The target is an aminoglycoside phosphotransferase domain-containing protein from Pseudonocardiaceae, and the sequence used here may be one domain of it: MRAALSTLLDGIPCSATPELRTSTDLPESWWQELRTSLTALAATERTHLRQADLTRRLAVFFGDRPGDTTIGQWSAAHTDLHWANLLRSDTTPHCVLLDWEGWGRAPAGYDAACLYAHSLLAPATAAQVATALGAQLHARDGLLAQLYVTTRLLMRVDQGDYPDMVIPLHRNAERALDLLAVTRR
The binder is a minibinder of 91 residues, and the parent sequence at the outset is: RVRFRRPSDEPLDVIDVDADVKFLGDGQVEVTLFFRNGNHIEGILDVPDPDDGLTDDQLLDLKLEVLEEAGIDLSGRPEEFKVDVDDDDDR

Folding the sequences together gives this model.
């Protein structure tokens, strides 16, 4: 995969780290470009995540609490969407996504789940993510994706990444589990 | 598609199980899990994206798949489960 430069030479990463540690306020035009980029992904048979892997991972981490883990809608996704892979610029409104190496089929809402999880230390920006990407983020498939993404980050915490995120990640998982339980009755 | 060999019927301790991964081509890998008691299990598995190499998440999912195919129940035990990626091959 090849990185694209915002306006060819403008743009810096939104964060030096994948997780956003300080809230940032991005203009609506930036969010619109993000949404456009995510929705323009072509259909593909390239697989990022298999149903069986998602179901197995969630059973290990959460037992039977997620209920039925069958994903209803699969779509092409970037799959590694975090703040170090997103560019911004003070001189242009461009949003540029980097590092497409993992792109492929994933649950609908997977990219939203990734970015939201990486925003948990920055509540004001996490709220912006939920506004900009919330339709997919809060649907059942998006909640299951949030659980899977949480397991991805928790595994990296054991390796020294994402300092200070253990409590926020567990809290996020508990929230998603509670929402899934309500939708089941 | 997956074959398992298990030299002993002894219960397996799944904490800190070592994994050896060998790429076979055609989107397949051979995964061998080594347990503290000297037992091992192995399987040949499909890899969702083998041309891009294996991430730690992919290795964990492969390890979990082998354990599940061998009949080992890991439900609700995430804190006792760790990925050990001691092999030299990142692809």
């Amino acid at each position: 995969m090849r990185a694209a430069l915002s306006t060819l030479l403008d743009g810096i990463p939104c964060s030096a780290t994948p997780e956003l540690r300080t809230s940032t306020d991005l203009p609506e035009s930036w969010w619109q470009e993000l949404r456009t980029s995510l929705t323009a992904l072509a259909a593909t048979e390239r697989t990022h995540l298999r149903q069986a892997d998602l179901t197995r991972r969630l059973a290990v981490f959460f037992g039977d609490r997620p209920g039925d883990t069958t994903i209803g809608q699969w779509s092409a996704a970037h799959t590694d969407l975090h703040w170090a892979n997103l560019l911004r610029s003070d001189t242009t409104p461009h949003c540029v996504l980097l590092d497409w190496e993992g792109w492929g089929r994933a649950p609908a809402g997977y990219d939203a789940a990734c970015l939201y999880a990486h925003s948990l230390l920055a509540p004001a920006t996490a709220a912006q993510v939920a506004t900009a990407l919330g339709a997919q983020l809060h649907a059942r498939d998006g909640l299951l994706a949030q659980l899977y993404v949480t397991t991805r980050l928790l595994m990296r915490v054991d390796q020294g990444d994402y300092p200070d995120m253990v409590i926020p990640l567990h809290r996020n998982a508990e929230r998603a589990l509670d929402l899934l339980a309500v939708t089941r009755r | 598609r997956v074959r398992f060999r298990r030299p002993s019927d002894e219960p397996l301790d799944v904490i800190d199980v070592d994994a050896d991964v060998k790429f076979l081509g055609d989107g397949q890998v051979e995964v061998t899990l080594f347990f503290r008691n000297g037992n091992h299990i192995e399987g040949i598995l499909d890899v969702p994206d083998p041309d891009d190499g294996l991430t730690d998440d992919q290795l964990l999912d492969l390890k979990l798949e082998v354990l599940e195919e061998a009949g080992i129940d890991l439900s609700g035990r995430p804190e006792e489960f760790k990925v050990d990626v001691d092999d030299d091959d990142d692809r």

Every structure and every outcome described here is a model's prediction, not a laboratory measurement. In the starting model, the binder sits against a target surface rich in arginine. A target loop supplies Arg46, Thr47 and Arg50; a helix supplies Asp53, Arg56 and Arg57, followed by Ala59, Val60 and Phe61; a second helix supplies Tyr148, Arg152 and Met155. The binder meets this surface mainly with its first helix. There Asp57, Asp61, Glu65 and Glu68 form salt bridges with target arginines, while Leu60 and Leu64 lie against Arg57, Met155, Arg56 and Val60. Before the helix, a binder loop holds Pro48, Asp49 and Asp52 near Arg46, Thr47 and Arg50. After it, a second loop runs beside target Ala59, Val60 and Phe61. Each variant below is compared with the parent sequence current at that point.

The first variant combines glutamate 65 to methionine with serine 75 to proline. Its predicted effect on binding is unfavorable, and the parent sequence stands. In the parent, Glu65 on the helix pairs with target Arg50 and lies against Arg56, although target Asp53, of like charge, is also near. Ser75, in the loop after the helix, only grazes target Ala59 and Val60. The variant's own pose is too uncertain to read new contacts from. Methionine cannot replace the negative charge, which may contribute to the loss, but the two mutations are not separated here.

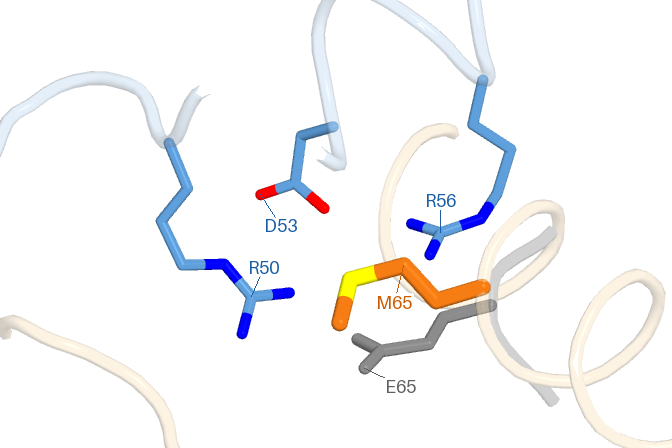
Glutamate 65 to methionine, laid onto the earlier design's pose, with the old side chain in gray, the new one in orange and target residues Arg50, Asp53 and Arg56 in blue. The close-ups each come from a single predicted structure, whose polar contacts are dashed; the description keeps to bonds found in a majority of the models.

The mutation aspartate 61 to serine is predicted to lower affinity, and the parent sequence is retained. Asp61 sits mid-helix, where it forms a salt bridge with target Arg57, hydrogen-bonds to Tyr148 and lies against Asp53. The model does not place the variant reliably, so the contacts of Ser61 remain unknown. Serine is polar but uncharged, and the likely cost is the ion pair with Arg57, which seems to outweigh any relief from the nearby negative charge of Asp53.

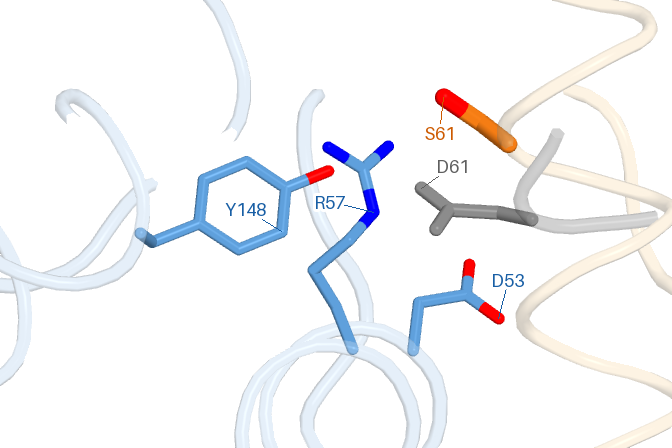
Aspartate 61 to serine, laid onto the earlier design's pose, with target residues Asp53, Arg57 and Tyr148.

The next variant carries serine 75 to isoleucine alone. The verdict, as modelled, is an impaired binder, and the mutation is not kept. Ser75 has only a light contact with target Ala59 and Val60, and no dependable pose shows what Ile75 does in its place. Isoleucine is larger and lacks the hydroxyl group; either change may be poorly suited to this loop, even with a hydrophobic valine nearby.

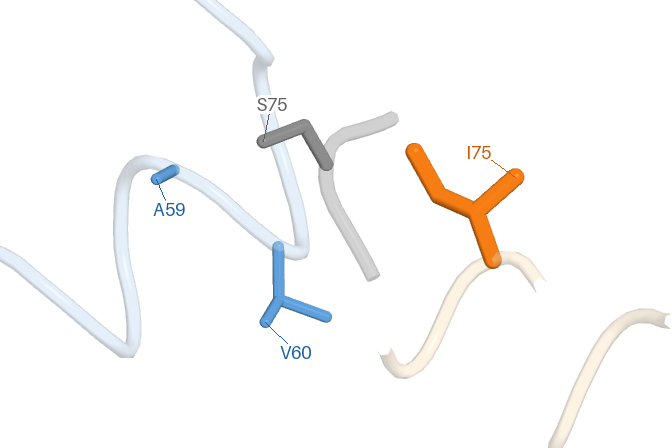
Serine 75 to isoleucine, laid onto the earlier design's pose, with target residues Ala59 and Val60.

At the same position, serine 75 to threonine is predicted to improve binding by a large margin, and the variant becomes the parent sequence. Thr75 still touches target Ala59 and Val60 lightly, and now reaches Gly63 as well. Elsewhere, the side chain of Gln58 gains a hydrogen bond to the backbone of target His48, while Asp56 loses its bond to Gln159. Threonine keeps the hydroxyl of serine and adds one methyl group, a modest increase in size that may suit this shallow contact. Such small changes at the site do not fully explain so large a gain.

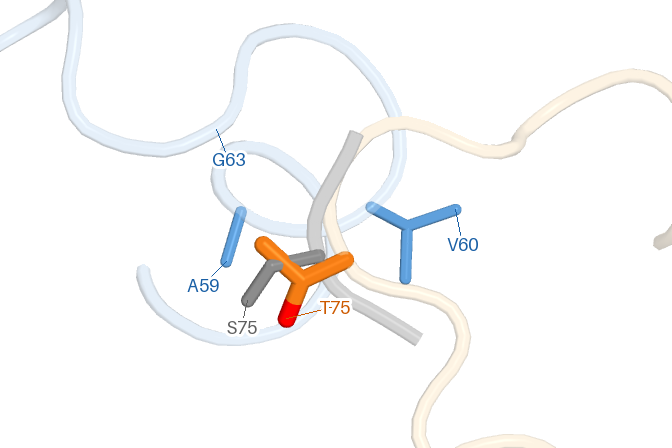
Serine 75 to threonine, with target residues Ala59, Val60 and Gly63.

Three mutations come together in the next variant: phenylalanine 34 to tryptophan, glutamate 65 to serine and glutamate 68 to aspartate. Affinity is predicted to fall sharply, and the parent sequence is unchanged. Phe34, on a strand, has no steady contact with the target. Glu65 pairs with target Arg50, and Glu68, one helical turn further on, both pairs with Arg56 and lies against it. The new contacts cannot be read with confidence. Serine removes one charge and aspartate shortens another acidic side chain, so weaker pairing with the arginines is a plausible cause, though no single mutation can be blamed.

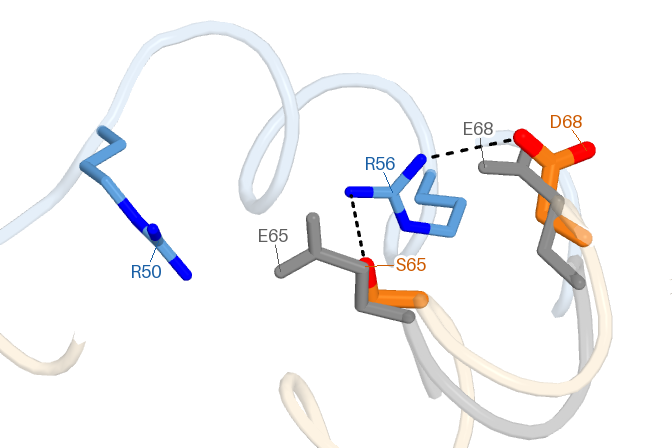
Glutamate 65 to serine and glutamate 68 to aspartate, with target residues Arg50 and Arg56.

Proline 48 to histidine is next combined with glutamate 65 to lysine. Binding to the target is reduced, according to the prediction, and neither mutation is carried forward. His48 still rests on target Arg50, as Pro48 does. Lys65 still lies along Arg56, but the salt bridge between Glu65 and Arg50 is gone, as is the hydrogen bond from Gln58 to the backbone of target His48. A positive side chain among arginines is a likely source of repulsion, although the pair of mutations is tested only together.

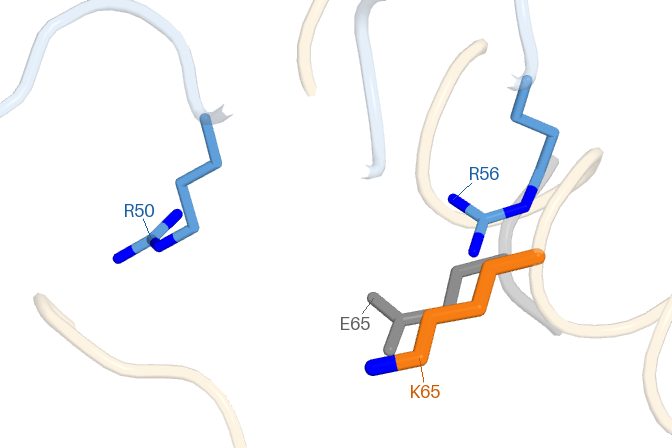
Glutamate 65 to lysine, with target residues Arg50 and Arg56.

Another variant brings together leucine 64 to arginine, leucine 74 to isoleucine and arginine 77 to glutamate. Its computed effect is strongly unfavorable, and the parent sequence remains. In the parent, Leu64 lies against target Arg56, Arg57 and Val60, and Leu74 covers Val60 from the following loop. Arg77 meets Val60 through a hydrogen bond between the two backbones. None of the three new residues has a trustworthy pose. Arginine at position 64 would put a positive charge beside two target arginines, which probably hurts, but the contributions of the other two mutations cannot be separated from it.

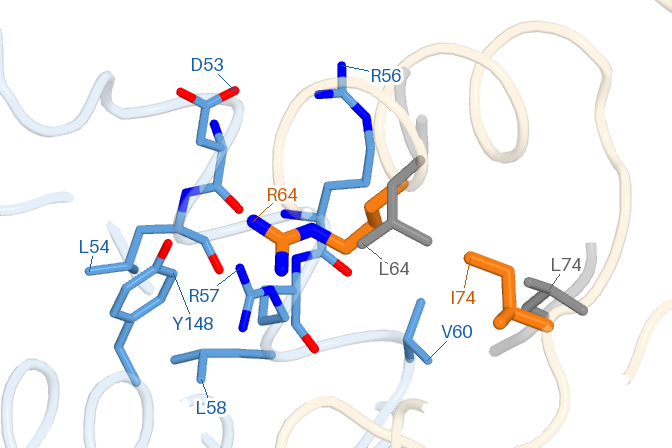
Leucine 64 to arginine and leucine 74 to isoleucine, laid onto the earlier design's pose, with target residues Asp53, Leu54, Arg56, Arg57, Leu58, Val60 and Tyr148.

Aspartate 52 to arginine and glutamate 79 to proline form the next variant. The model's verdict is a much improved binder, and both mutations enter the parent sequence. In the current parent model, neither Asp52 nor Glu79 holds a steady contact with the target. Arg52 now lies against target Arg46, and its side chain hydrogen-bonds to the backbone of Thr47, Glu101 and Trp103. Pro79 makes only slight contact with Val60 and Met155. The long, polar arginine side chain plausibly gains enough from these bonds to offset the like charge of Arg46, but the share due to Pro79 is unknown.

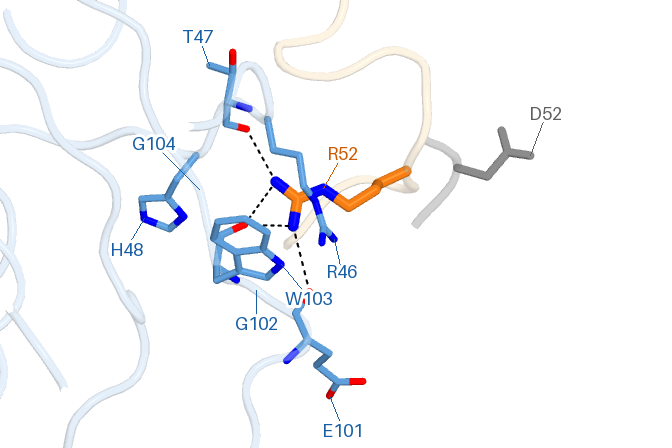
Aspartate 52 to arginine, with target residues Arg46, Thr47, His48, Glu101, Gly102, Trp103 and Gly104.

Glutamate 68 to aspartate now appears alone. Here the mutation is predicted to lower affinity greatly, and it is set aside. Asp68 keeps the salt bridge with target Arg56 but no longer lies against that residue. Contacts also disappear in the loop and nearby: the backbone bond from Asp46 to Arg50, and the side-chain bonds from Asp49 to the backbone of Thr47 and from Gln58 to that of His48. The charge is unchanged, so the shorter side chain, with less surface to cover Arg56, is the likelier problem.

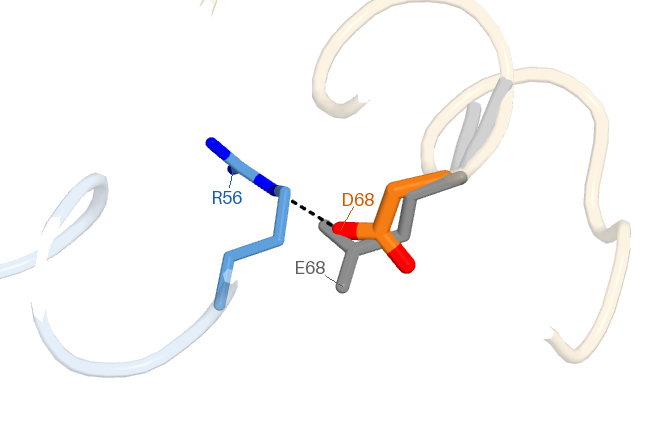
Glutamate 68 to aspartate, with target residue Arg56.

With glutamine 58 to methionine, binding is expected to be far weaker, and the parent sequence stays in place. Gln58 lies near the start of the helix, where its side chain hydrogen-bonds to the backbone of target His48. Met58 finds no steady contact. Asp49 gains a salt bridge with Arg46 but gives up its bond to the backbone of Thr47, and Arg52 loses both its packing on Arg46 and its own bond to Thr47. Methionine has no amide group with which to replace the lost hydrogen bond, which probably accounts for part of the decline.

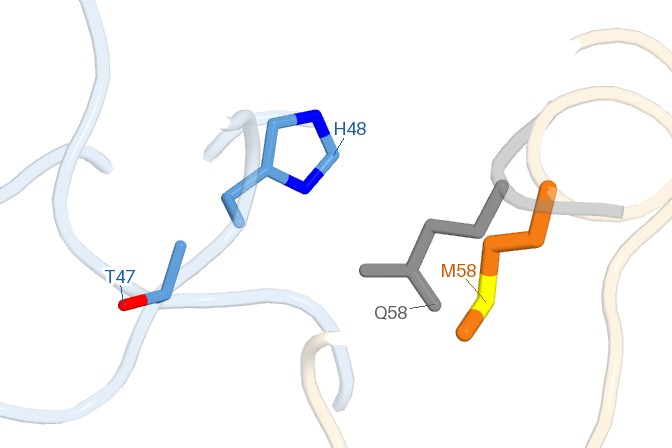
Glutamine 58 to methionine, with target residues Thr47 and His48.

Valine 47 to glutamine and leucine 60 to tyrosine are introduced together. The predicted effect is strongly unfavorable, and the parent sequence persists. Val47, in the loop before the helix, has a slight contact with target Arg50. Leu60, on the helix, lies against Arg57 and Met155. The variant has no pose firm enough to show how Gln47 or Tyr60 would sit. Tyrosine is bulkier than leucine and may fit poorly in this setting, but the contacts cannot confirm it.

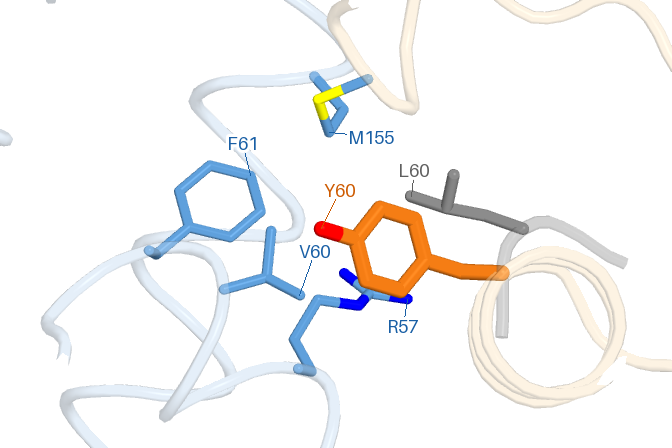
Leucine 60 to tyrosine, laid onto the earlier design's pose, with target residues Arg57, Val60, Phe61 and Met155.

Aspartate 16 to valine is a change away from the interface. It is predicted to impair the binder severely, and it is not adopted. Neither Asp16 nor Val16, in a loop, has a steady contact with the target. Even so, the whole pose shifts, and the loop loses the bond from the Asp46 backbone to Arg50, the packing of Pro48 on Arg50 and the bond from Asp49 to the backbone of Thr47. The contacts show what is lost but not why a distant residue should cause it.

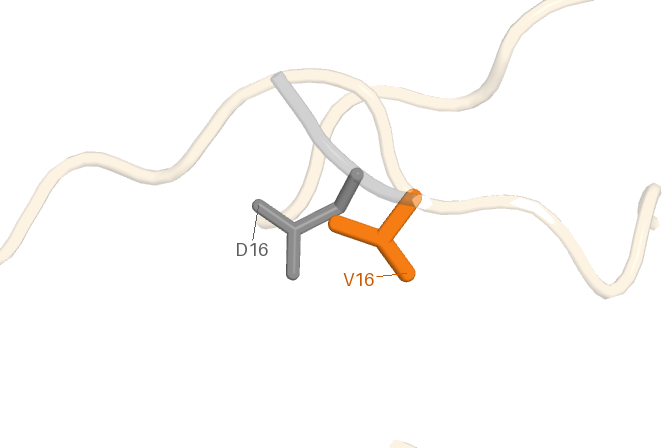
Aspartate 16 to valine, with no target residue close enough to be drawn.

Valine 47 to glutamine is then tested by itself. Predicted affinity is essentially unchanged, and the parent sequence is kept. Gln47 touches target Arg50 as slightly as Val47 does. A contact this small probably matters little, whether the side chain is hydrophobic or polar. The result also suggests that the sharp decline of the earlier pair depends on tyrosine 60, at least in that background.

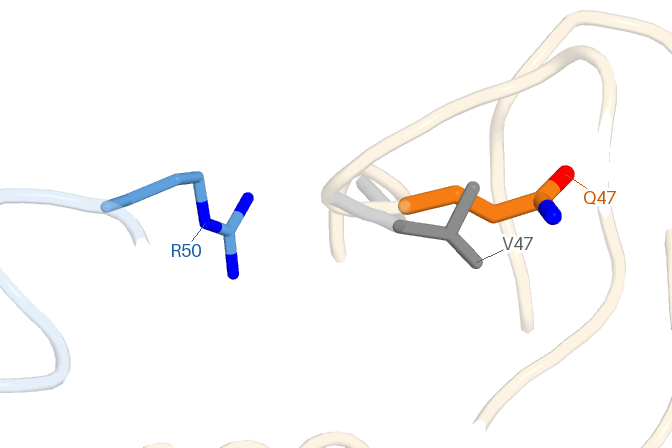
Valine 47 to glutamine, with target residue Arg50.

Leucine 60 to tyrosine returns, now with lysine 63 to asparagine and glutamate 80 to lysine. Binding is improved, by the model's estimate, and the three mutations join the parent sequence. Tyr60 lies against target Arg57 and Met155, as Leu60 does, and also reaches Phe61. Residue 63 has no steady contact before or after. Lys80, on a strand, forms a new salt bridge with target Asp158, where Glu80 has no steady contact. Leu64 loses its packing on Arg57, and Gly76 its backbone bond to Ala59. The opposite charges of Lys80 and Asp158 offer a reasonable explanation for the gain, but the three mutations are not tested separately.

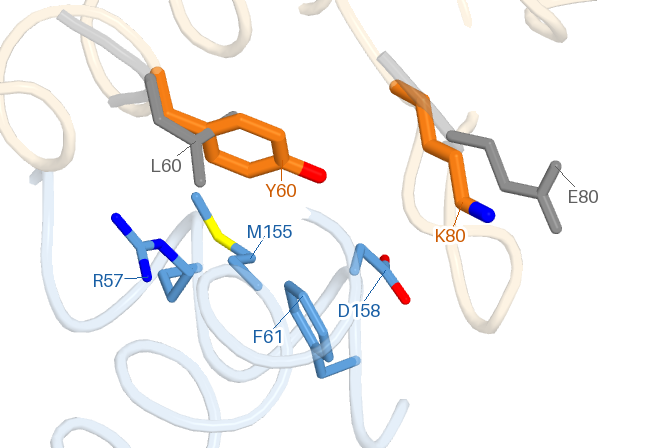
Leucine 60 to tyrosine and glutamate 80 to lysine, with target residues Arg57, Phe61, Met155 and Asp158.

The last variant joins isoleucine 15 to serine, valine 47 to glutamine and arginine 77 to lysine. It is modelled as an equivalent binder, and the parent sequence does not change. Residue 15 is clear of the target in both forms, and Gln47 again only brushes Arg50. Lys77 retains a light contact with target Val60, although the backbone bond made by Arg77 is no longer seen. Lysine preserves the positive charge of arginine, which may help to make the exchange tolerable.

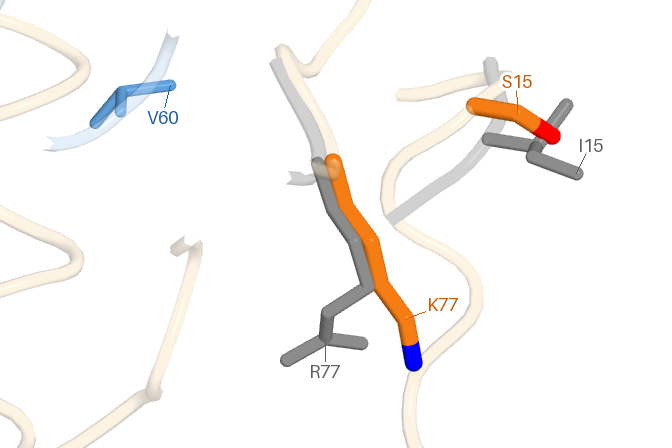
Arginine 77 to lysine and isoleucine 15 to serine, with target residue Val60.

The best design overall is therefore the variant with tyrosine 60, asparagine 63 and lysine 80, which also carries threonine 75, arginine 52 and proline 79 from earlier steps. It is predicted to bind far better than the starting sequence, with this sequence: RVRFRRPSDEPLDVIDVDADVKFLGDGQVEVTLFFRNGNHIEGILDVPDPDRGLTDDQLYDLNLEVLEEAGIDLTGRPPKFKVDVDDDDDR

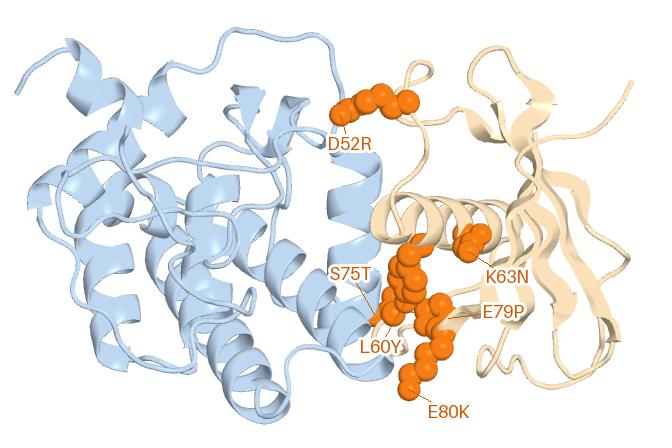
The whole final complex, with the target in pale blue, the binder in pale orange and the side chains that differ from the start shown as orange spheres.

The predictions favor a binder whose helix presents acidic side chains to the target's arginines. Asp57 pairs with Arg57 and Arg152, Asp61 with Arg57, Glu65 with Arg50, and Glu68 with Arg56. Serine at position 61 is unfavorable, and at position 68 even aspartate is too short. Methionine, serine and lysine at position 65 all appear in weaker variants, though always beside other mutations. Position 58 needs a side chain able to hydrogen-bond to the backbone of His48, as glutamine does and methionine cannot.

Around this charged core, Leu64 and Leu74 cover Val60, and the one variant that alters both is much weaker. Threonine is the best residue tried at position 75, ahead of serine and isoleucine; proline there is seen only in a weaker double mutant. Arginine at position 52 is favored for its reach to the backbone of Thr47, Glu101 and Trp103, and lysine at position 80 for its pairing with Asp158, although both arrive with other mutations. Tyrosine at position 60 depends on its context and is not a safe change by itself. Position 47 tolerates either valine or glutamine. The main things to avoid are lost or shortened acidic side chains opposite the arginines, added positive charge on that face of the helix, and the assumption that residues far from the target, such as Asp16, are free to change.